Reshaping a minibinder against a Sphingomonadaceae nucleotidyltransferase family protein

A tryptophan on a beta strand marks one end of the binding site on this target, a nucleotidyltransferase family protein from Sphingomonadaceae. From there the site runs across a largely nonpolar stretch of sheet, flanked by helices and several charged side chains. Structures and outcomes here are all computed, so read every effect on binding as a prediction, not a measurement.

Target sequence: MDCADIALIVLAAGLGSRFGADKLSVPLDGLPVGLHIAHTSNSIDFGWRFAICSPASSLTPRYVEYGFTVIDNANPEAGQAHSLHLAIRAAEDTDAKALLVTLADMPFVTEGLLRKIAAFPTMAASYNGRNAMPPVLFPRTHWAGLLNMQGDAGGRSLLHAAQKVEASAAELRDIDVPDDLVRPADA

Starting binder, 69 residues: MMTFKELQEKLEKAVEDFKEGKISFEEAKRLIKEAFKEFMKGRKNPKIYKSMQKKFLEYLKQVEKEKKQ

Structure prediction before any mutation:
Amino acid sequence: MDCADIALIVLAAGLGSRFGADKLSVPLDGLPVGLHIAHTSNSIDFGWRFAICSPASSLTPRYVEYGFTVIDNANPEAGQAHSLHLAIRAAEDTDAKALLVTLADMPFVTEGLLRKIAAFPTMAASYNGRNAMPPVLFPRTHWAGLLNMQGDAGGRSLLHAAQKVEASAAELRDIDVPDDLVRPADA
Amino acid sequence: MMTFKELQEKLEKAVEDFKEGKISFEEAKRLIKEAFKEFMKGRKNPKIYKSMQKKFLEYLKQVEKEKKQ
């Protein structure tokens, strides 16, 4: 699929904000964790860019500088499903043919992986050899189904049917605790 | 009905005009609010666009702060 027809989504309404510590604002190689995907994707001609942020996030001006439209998830306790619903609702008012959904706490995702996923004409997900996970391409035909799912468990069932795009464990590693801030030695 | 692209163009122009000293901070804020108000007409999810407006105005405040340095 042409990247100009795709809306890039960064889900940045994070679990860390519940404890007053914002893990997405922690520096990794001189750049806040939450901005790595924005930085990595900057050279890709995605037609639209949306970031779904926590109300307390300090990253809003930086996302706007990377060309993102920022939407506030006032109910972060409702999980990532609610953030995805907000992104879909925004994208419905665009001509985008698909969403490419990424997670802000996965800073090691590469430009190459984003381009591989974006190239599919159908639903495609990153695959680590065991599980399908973001980055994930959702063509517009799937958006109604995503809006009708309850909780995060339905998303896992949908991803089972996606085309699997092999990626290294290093590329798909998320940041959950301070010890995760060490860049993986090998992909 | 205003498209999302037309909204983005209006927002970028307001910020550019503010950065260049052509309009005040309050005028830029007014133009941004007017653009979102026009964009929201007839759309079914106004809460999303009010959120976008709030977050974009946060960005404008940061631009103002950096300009005063």

The binder's first helix sets F4 against that tryptophan, W48, and the target's F50, T69 and T94. Its third helix supplies most of the other contacts, and the loop just before it reaches target R89 and D93. Each round mutates the running best, initially this starting design.

1. The binder takes Y to V at position 49, S to K at position 51 and K to S at position 55, and is predicted to bind far worse. Beforehand, Y49 hydrogen-bonds to target D93 and S51 to the backbone of target D72, while K55 forms a salt bridge with D72 and a hydrogen bond with target T60. The variant cannot be placed reliably, so damage to this polar network is only an inference. The starting design stays.

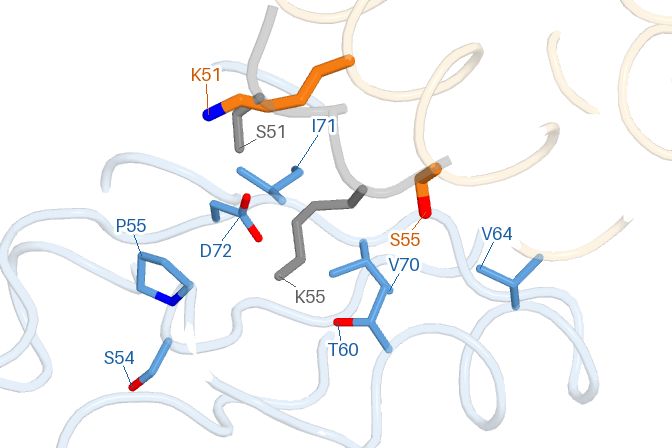
K to S at position 55 and S to K at position 51, with old side chains gray, new ones orange and target residues, including T60, V70 and D72, blue. The close-ups each come from a single predicted structure, whose polar contacts are dashed; the text counts only contacts that most of the models share.

2. With F to L at position 4, K to Y at position 55 and Y to S at position 59, the predicted effect is strongly negative. L4 keeps target F50 and T69 but loses W48 and T94. The binder shifts, and Y55 gives up the lysine's salt bridge to lie against target P61 and V64, which Y59 covered and S59 does not. Smaller side chains and a lost charge could both contribute.

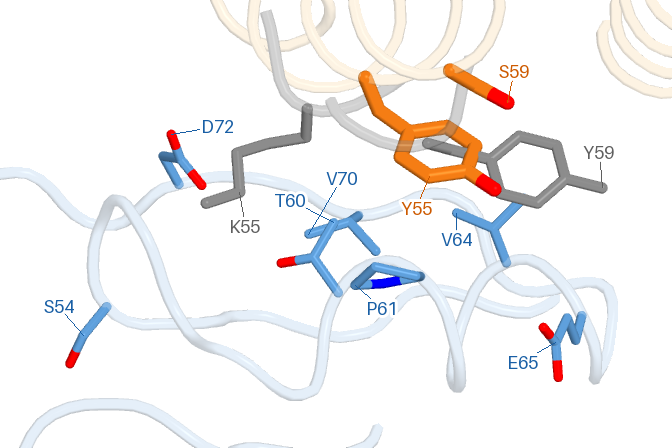
K to Y at position 55 and Y to S at position 59, near target T60, P61, V64 and D72.

3. Combining M to F at position 52, K to L at position 55 and Q to Y at position 62 makes predicted binding much worse. M52 normally rests on target F50, T69 and I71, and Q62 on target P61. A rigid ring may fit the sheet less well than flexible methionine, and leucine cannot pair with target D72, but there is no dependable model of the complex to check.

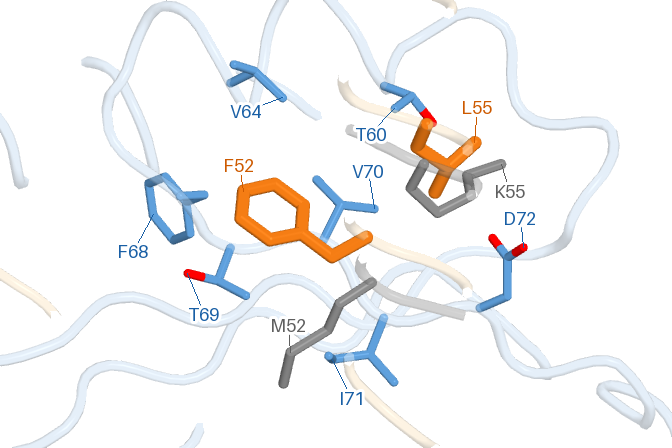
K to L at position 55 and M to F at position 52, with target T60, T69, I71 and D72.

4. This round brings Q to M at position 53, K to Y at position 55 and F to E at position 56; the variant is predicted to bind far worse. Q53 has no lasting contact to lose, whereas F56 covers target V64. Putting a carboxylate by that valine while removing K55's charge is plausibly costly, although the variant's placement is uncertain.

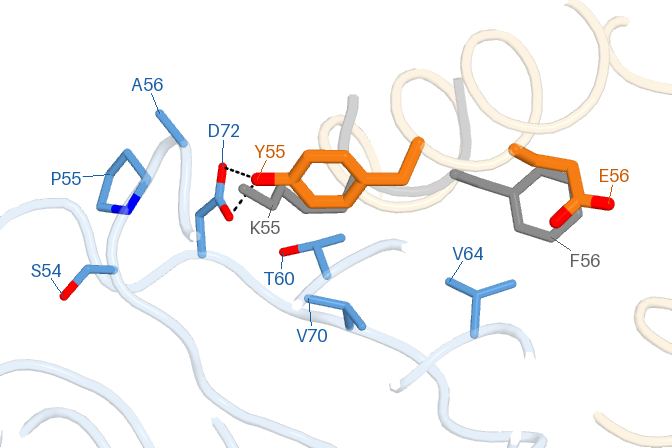
K to Y at position 55 and F to E at position 56, with target T60, V64 and D72.

5. R to L at position 43 and Y to I at position 59 have a large negative predicted effect. L43 still touches target D93 but cannot make arginine's salt bridge, and I59 loses the tyrosine's packing against target P61 and V64. Elsewhere, binder Y49 loses its bond to D93, and M52 lets go of target F50 and I71. New hydrogen bonds from the loop to target R89, E92 and D93 apparently do not compensate.

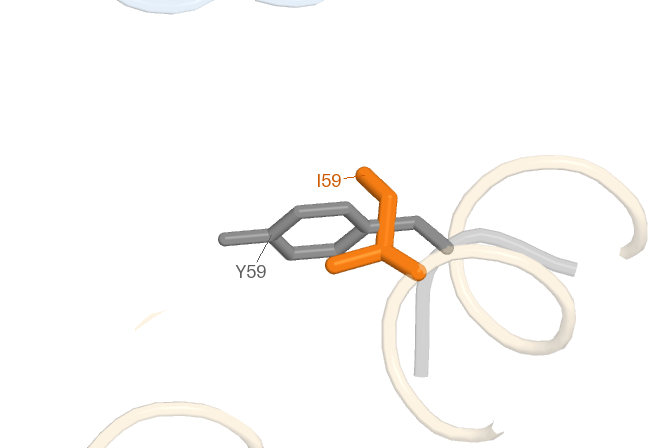
Y to I at position 59, with the old binder superimposed on the new pose and no target residue near enough to draw.

6. Given R to N at position 43 and N to D at position 45, the binder is predicted to bind better. Position 43 gives up its salt bridge to target D93, position 45 its contact with target R89, and binder K44 now touches D93. These contacts do not readily explain the gain. Aspartate may stabilize the start of the third helix, but that is conjecture. Both mutations enter the running best.

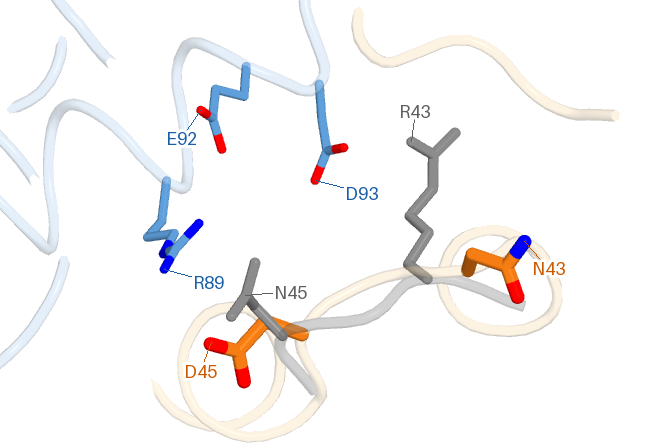
N to D at position 45 and R to N at position 43, beside target R89, E92 and D93.

7. After I to W at position 48 and Y to E at position 59, predicted binding is far worse. In the running best, I48 nestles among target I71, L86 and R89, while Y59 covers target P61 and V64. Tryptophan may be too bulky for the first spot and glutamate too polar for the second, though the variant finds no convincing position on the target.

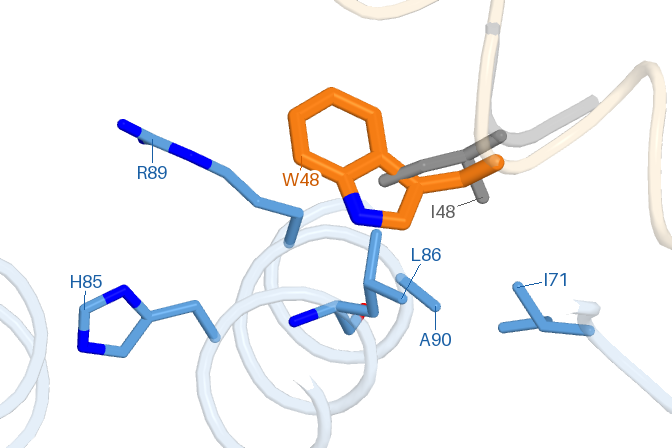
I to W at position 48, overlaid on the earlier design's pose, with target I71, L86, R89 and A90.

8. For F to Y at position 4 with K to L at position 55, the predicted effect is again strongly negative. Tyrosine adds a hydroxyl where F4 meets target W48 and F50. Leucine can supply neither K55's salt bridge to target D72 nor its hydrogen bonds to target T60 and the P55 backbone. With no reliable complex, either mutation could be responsible.

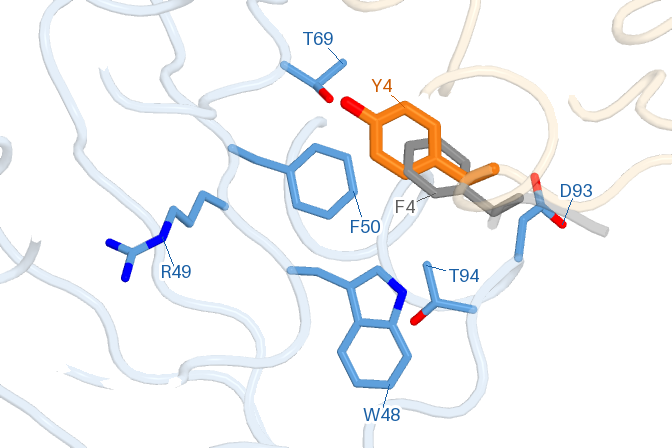
F to Y at position 4, superimposed on the earlier design's pose, near target W48, F50, T69 and T94.

9. A variant with F to M at position 4 and Q to M at position 62 is predicted to bind much worse. M4 retains target F50 and T94 but loses W48 and T69, and binder K55 loses its hydrogen bond to target T60. M62 keeps target P61 and, along with binder Y59, picks up target E65. The losses, including the ring against W48, seem to outweigh that extra packing.

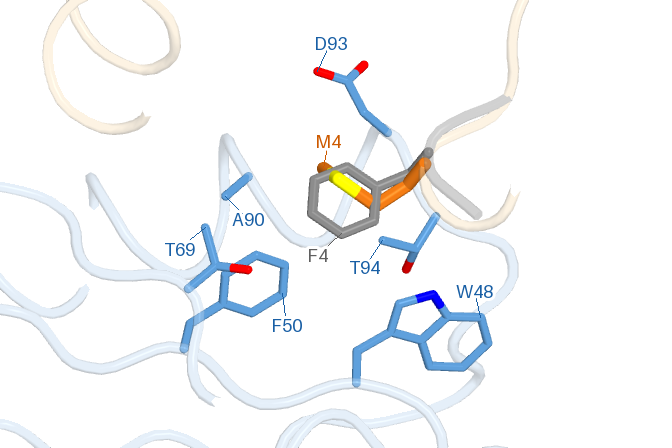
F to M at position 4, with target W48, F50, T69 and T94.

10. F to Y at position 4 returns, now with Y to Q at position 59, and the predicted effect is large and negative. As in round 8, the binder cannot be confidently placed. That casts suspicion on tyrosine's fit beside target W48 and F50, but glutamine also removes the ring covering target P61 and V64, so neither round isolates the cause.

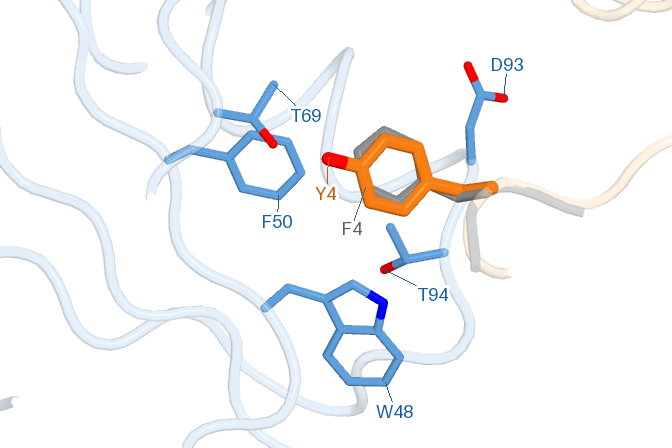
F to Y at position 4, laid over the earlier design's pose, beside target W48, F50, T69 and T94.

11. With K to N at position 55, Q to W at position 62 and E to K at position 66, the design is predicted to bind better. N55 stays against target T60 and hydrogen-bonds to target D72 and the V70 backbone, while binder K54 takes over the salt bridge to D72. Unlike leucine, an amide can serve these polar partners, and its reach may suit them better than serine's or tyrosine's. W62 spreads across target P61, R62 and E65, where glutamine met only P61. K66 turns a like-charge approach to target E65 into a salt bridge. Any of the three could contribute, and all join the running best.

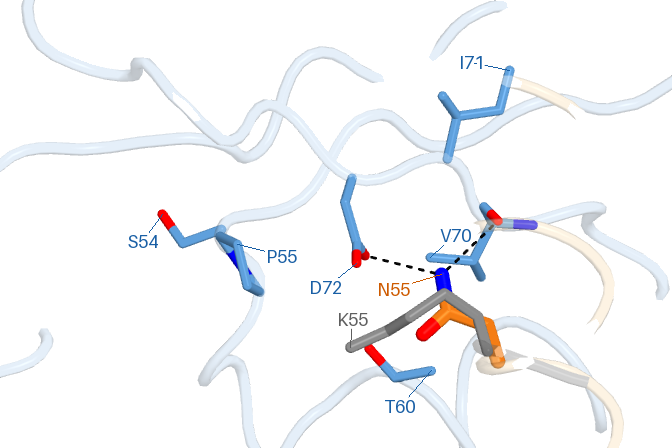
K to N at position 55, with target T60, V70, I71 and D72.

12. K to A at position 44 and K to E at position 47 leave predicted binding about the same. Alanine drops a faint contact with target D93, and E47 merely grazes target H82, L86 and R89, where lysine had no stable contact. Binder F4 also loses target T69, and binder K5 loses target W48. Both mutated positions look peripheral, and the running best stands.

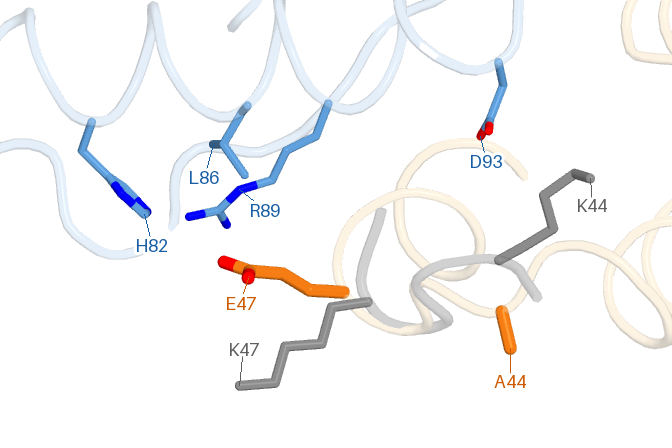
K to E at position 47 and K to A at position 44, near target H82, L86, R89 and D93.

13. F to H at position 4, F to Y at position 39 and K to A at position 44 together have a roughly neutral predicted effect. H4 keeps target W48, F50 and T94 and hydrogen-bonds to T69, suggesting that another compact, flat ring can stand in for phenylalanine. Y39, in the second helix, newly brushes target D93, and A44 touches it as lightly as lysine did. None is carried forward.

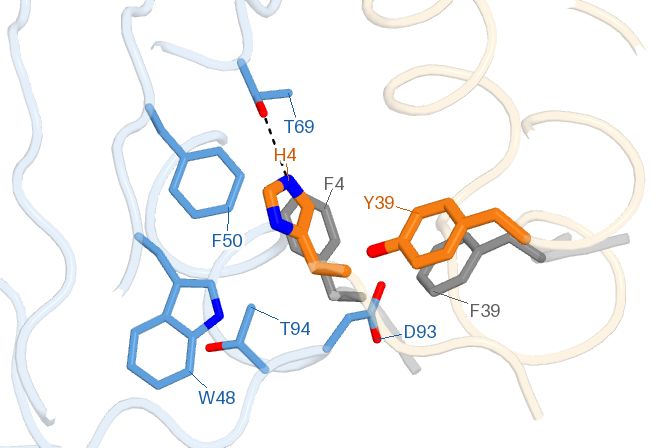
F to H at position 4 and F to Y at position 39, with target W48, F50, T69 and D93.

14. With Q to E at position 53 and E to K at position 58, predicted binding is essentially unchanged. Position 53 stays out of the interface. Position 58 trades a glancing contact with target T60 for a hydrogen bond to the target's P55 backbone, perhaps too exposed to water to add much. Neither mutation is kept.

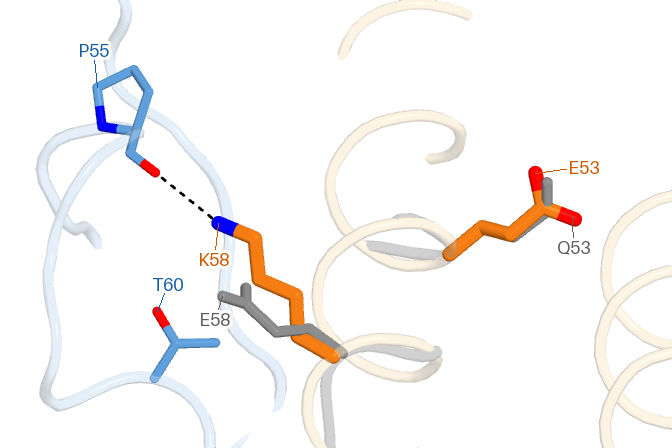
E to K at position 58 and Q to E at position 53, with target P55 and T60.

15. Taking F to V at position 4, Y to R at position 49 and F to I at position 56, the binder is predicted to bind far worse. The original rings engage target W48, D93 and V64 respectively, and none of their replacements holds a lasting contact. The binder shifts, M52 leaves target F50, and K66 loses its salt bridge to target E65. Removing three aromatic supports at once probably unseats it.

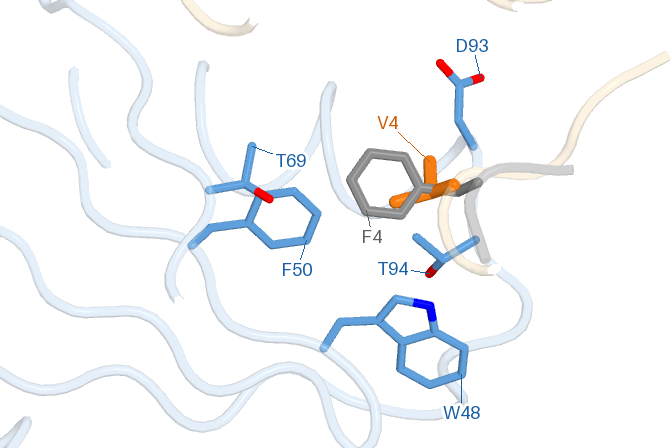
F to V at position 4, near target W48, F50, T69 and T94.

The best design overall comes from round 11 and is predicted to bind far better than the start. It carries N43 and D45 from round 6, together with N55, W62 and K66.

Final binder: MMTFKELQEKLEKAVEDFKEGKISFEEAKRLIKEAFKEFMKGNKDPKIYKSMQKNFLEYLKWVEKKKKQ

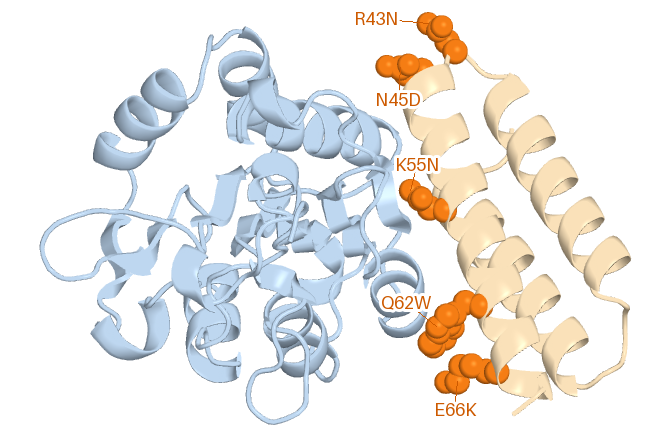
The whole final complex, with the target pale blue, the binder pale orange and side chains that differ from the start as orange spheres.

Against this target, the predictions favor a compact aromatic ring at binder position 4, meeting target W48 and F50: phenylalanine, with histidine apparently tolerated. Along the third helix, they favor keeping aliphatic I48 against target I71 and L86, flexible M52 on the sheet, and aromatic F56 and Y59 over target V64. A broad ring at position 62 extends that packing across target P61, R62 and E65.

Around this core, the favored design gives the target's acidic residues polar partners. Binder Y49 donates a hydrogen bond to target D93; binder S51, K54 and N55 engage target D72; and binder K66 pairs with target E65. The predictions argue against aliphatic residues or tyrosine at position 4, serine, leucine or tyrosine at 55, bulky rings at 48 and 52, and removing the rings at 49, 56 or 59. Each of those mutations comes with others, so these cautions are inferences, firmest at positions 4, 55 and 59, where the pattern recurs.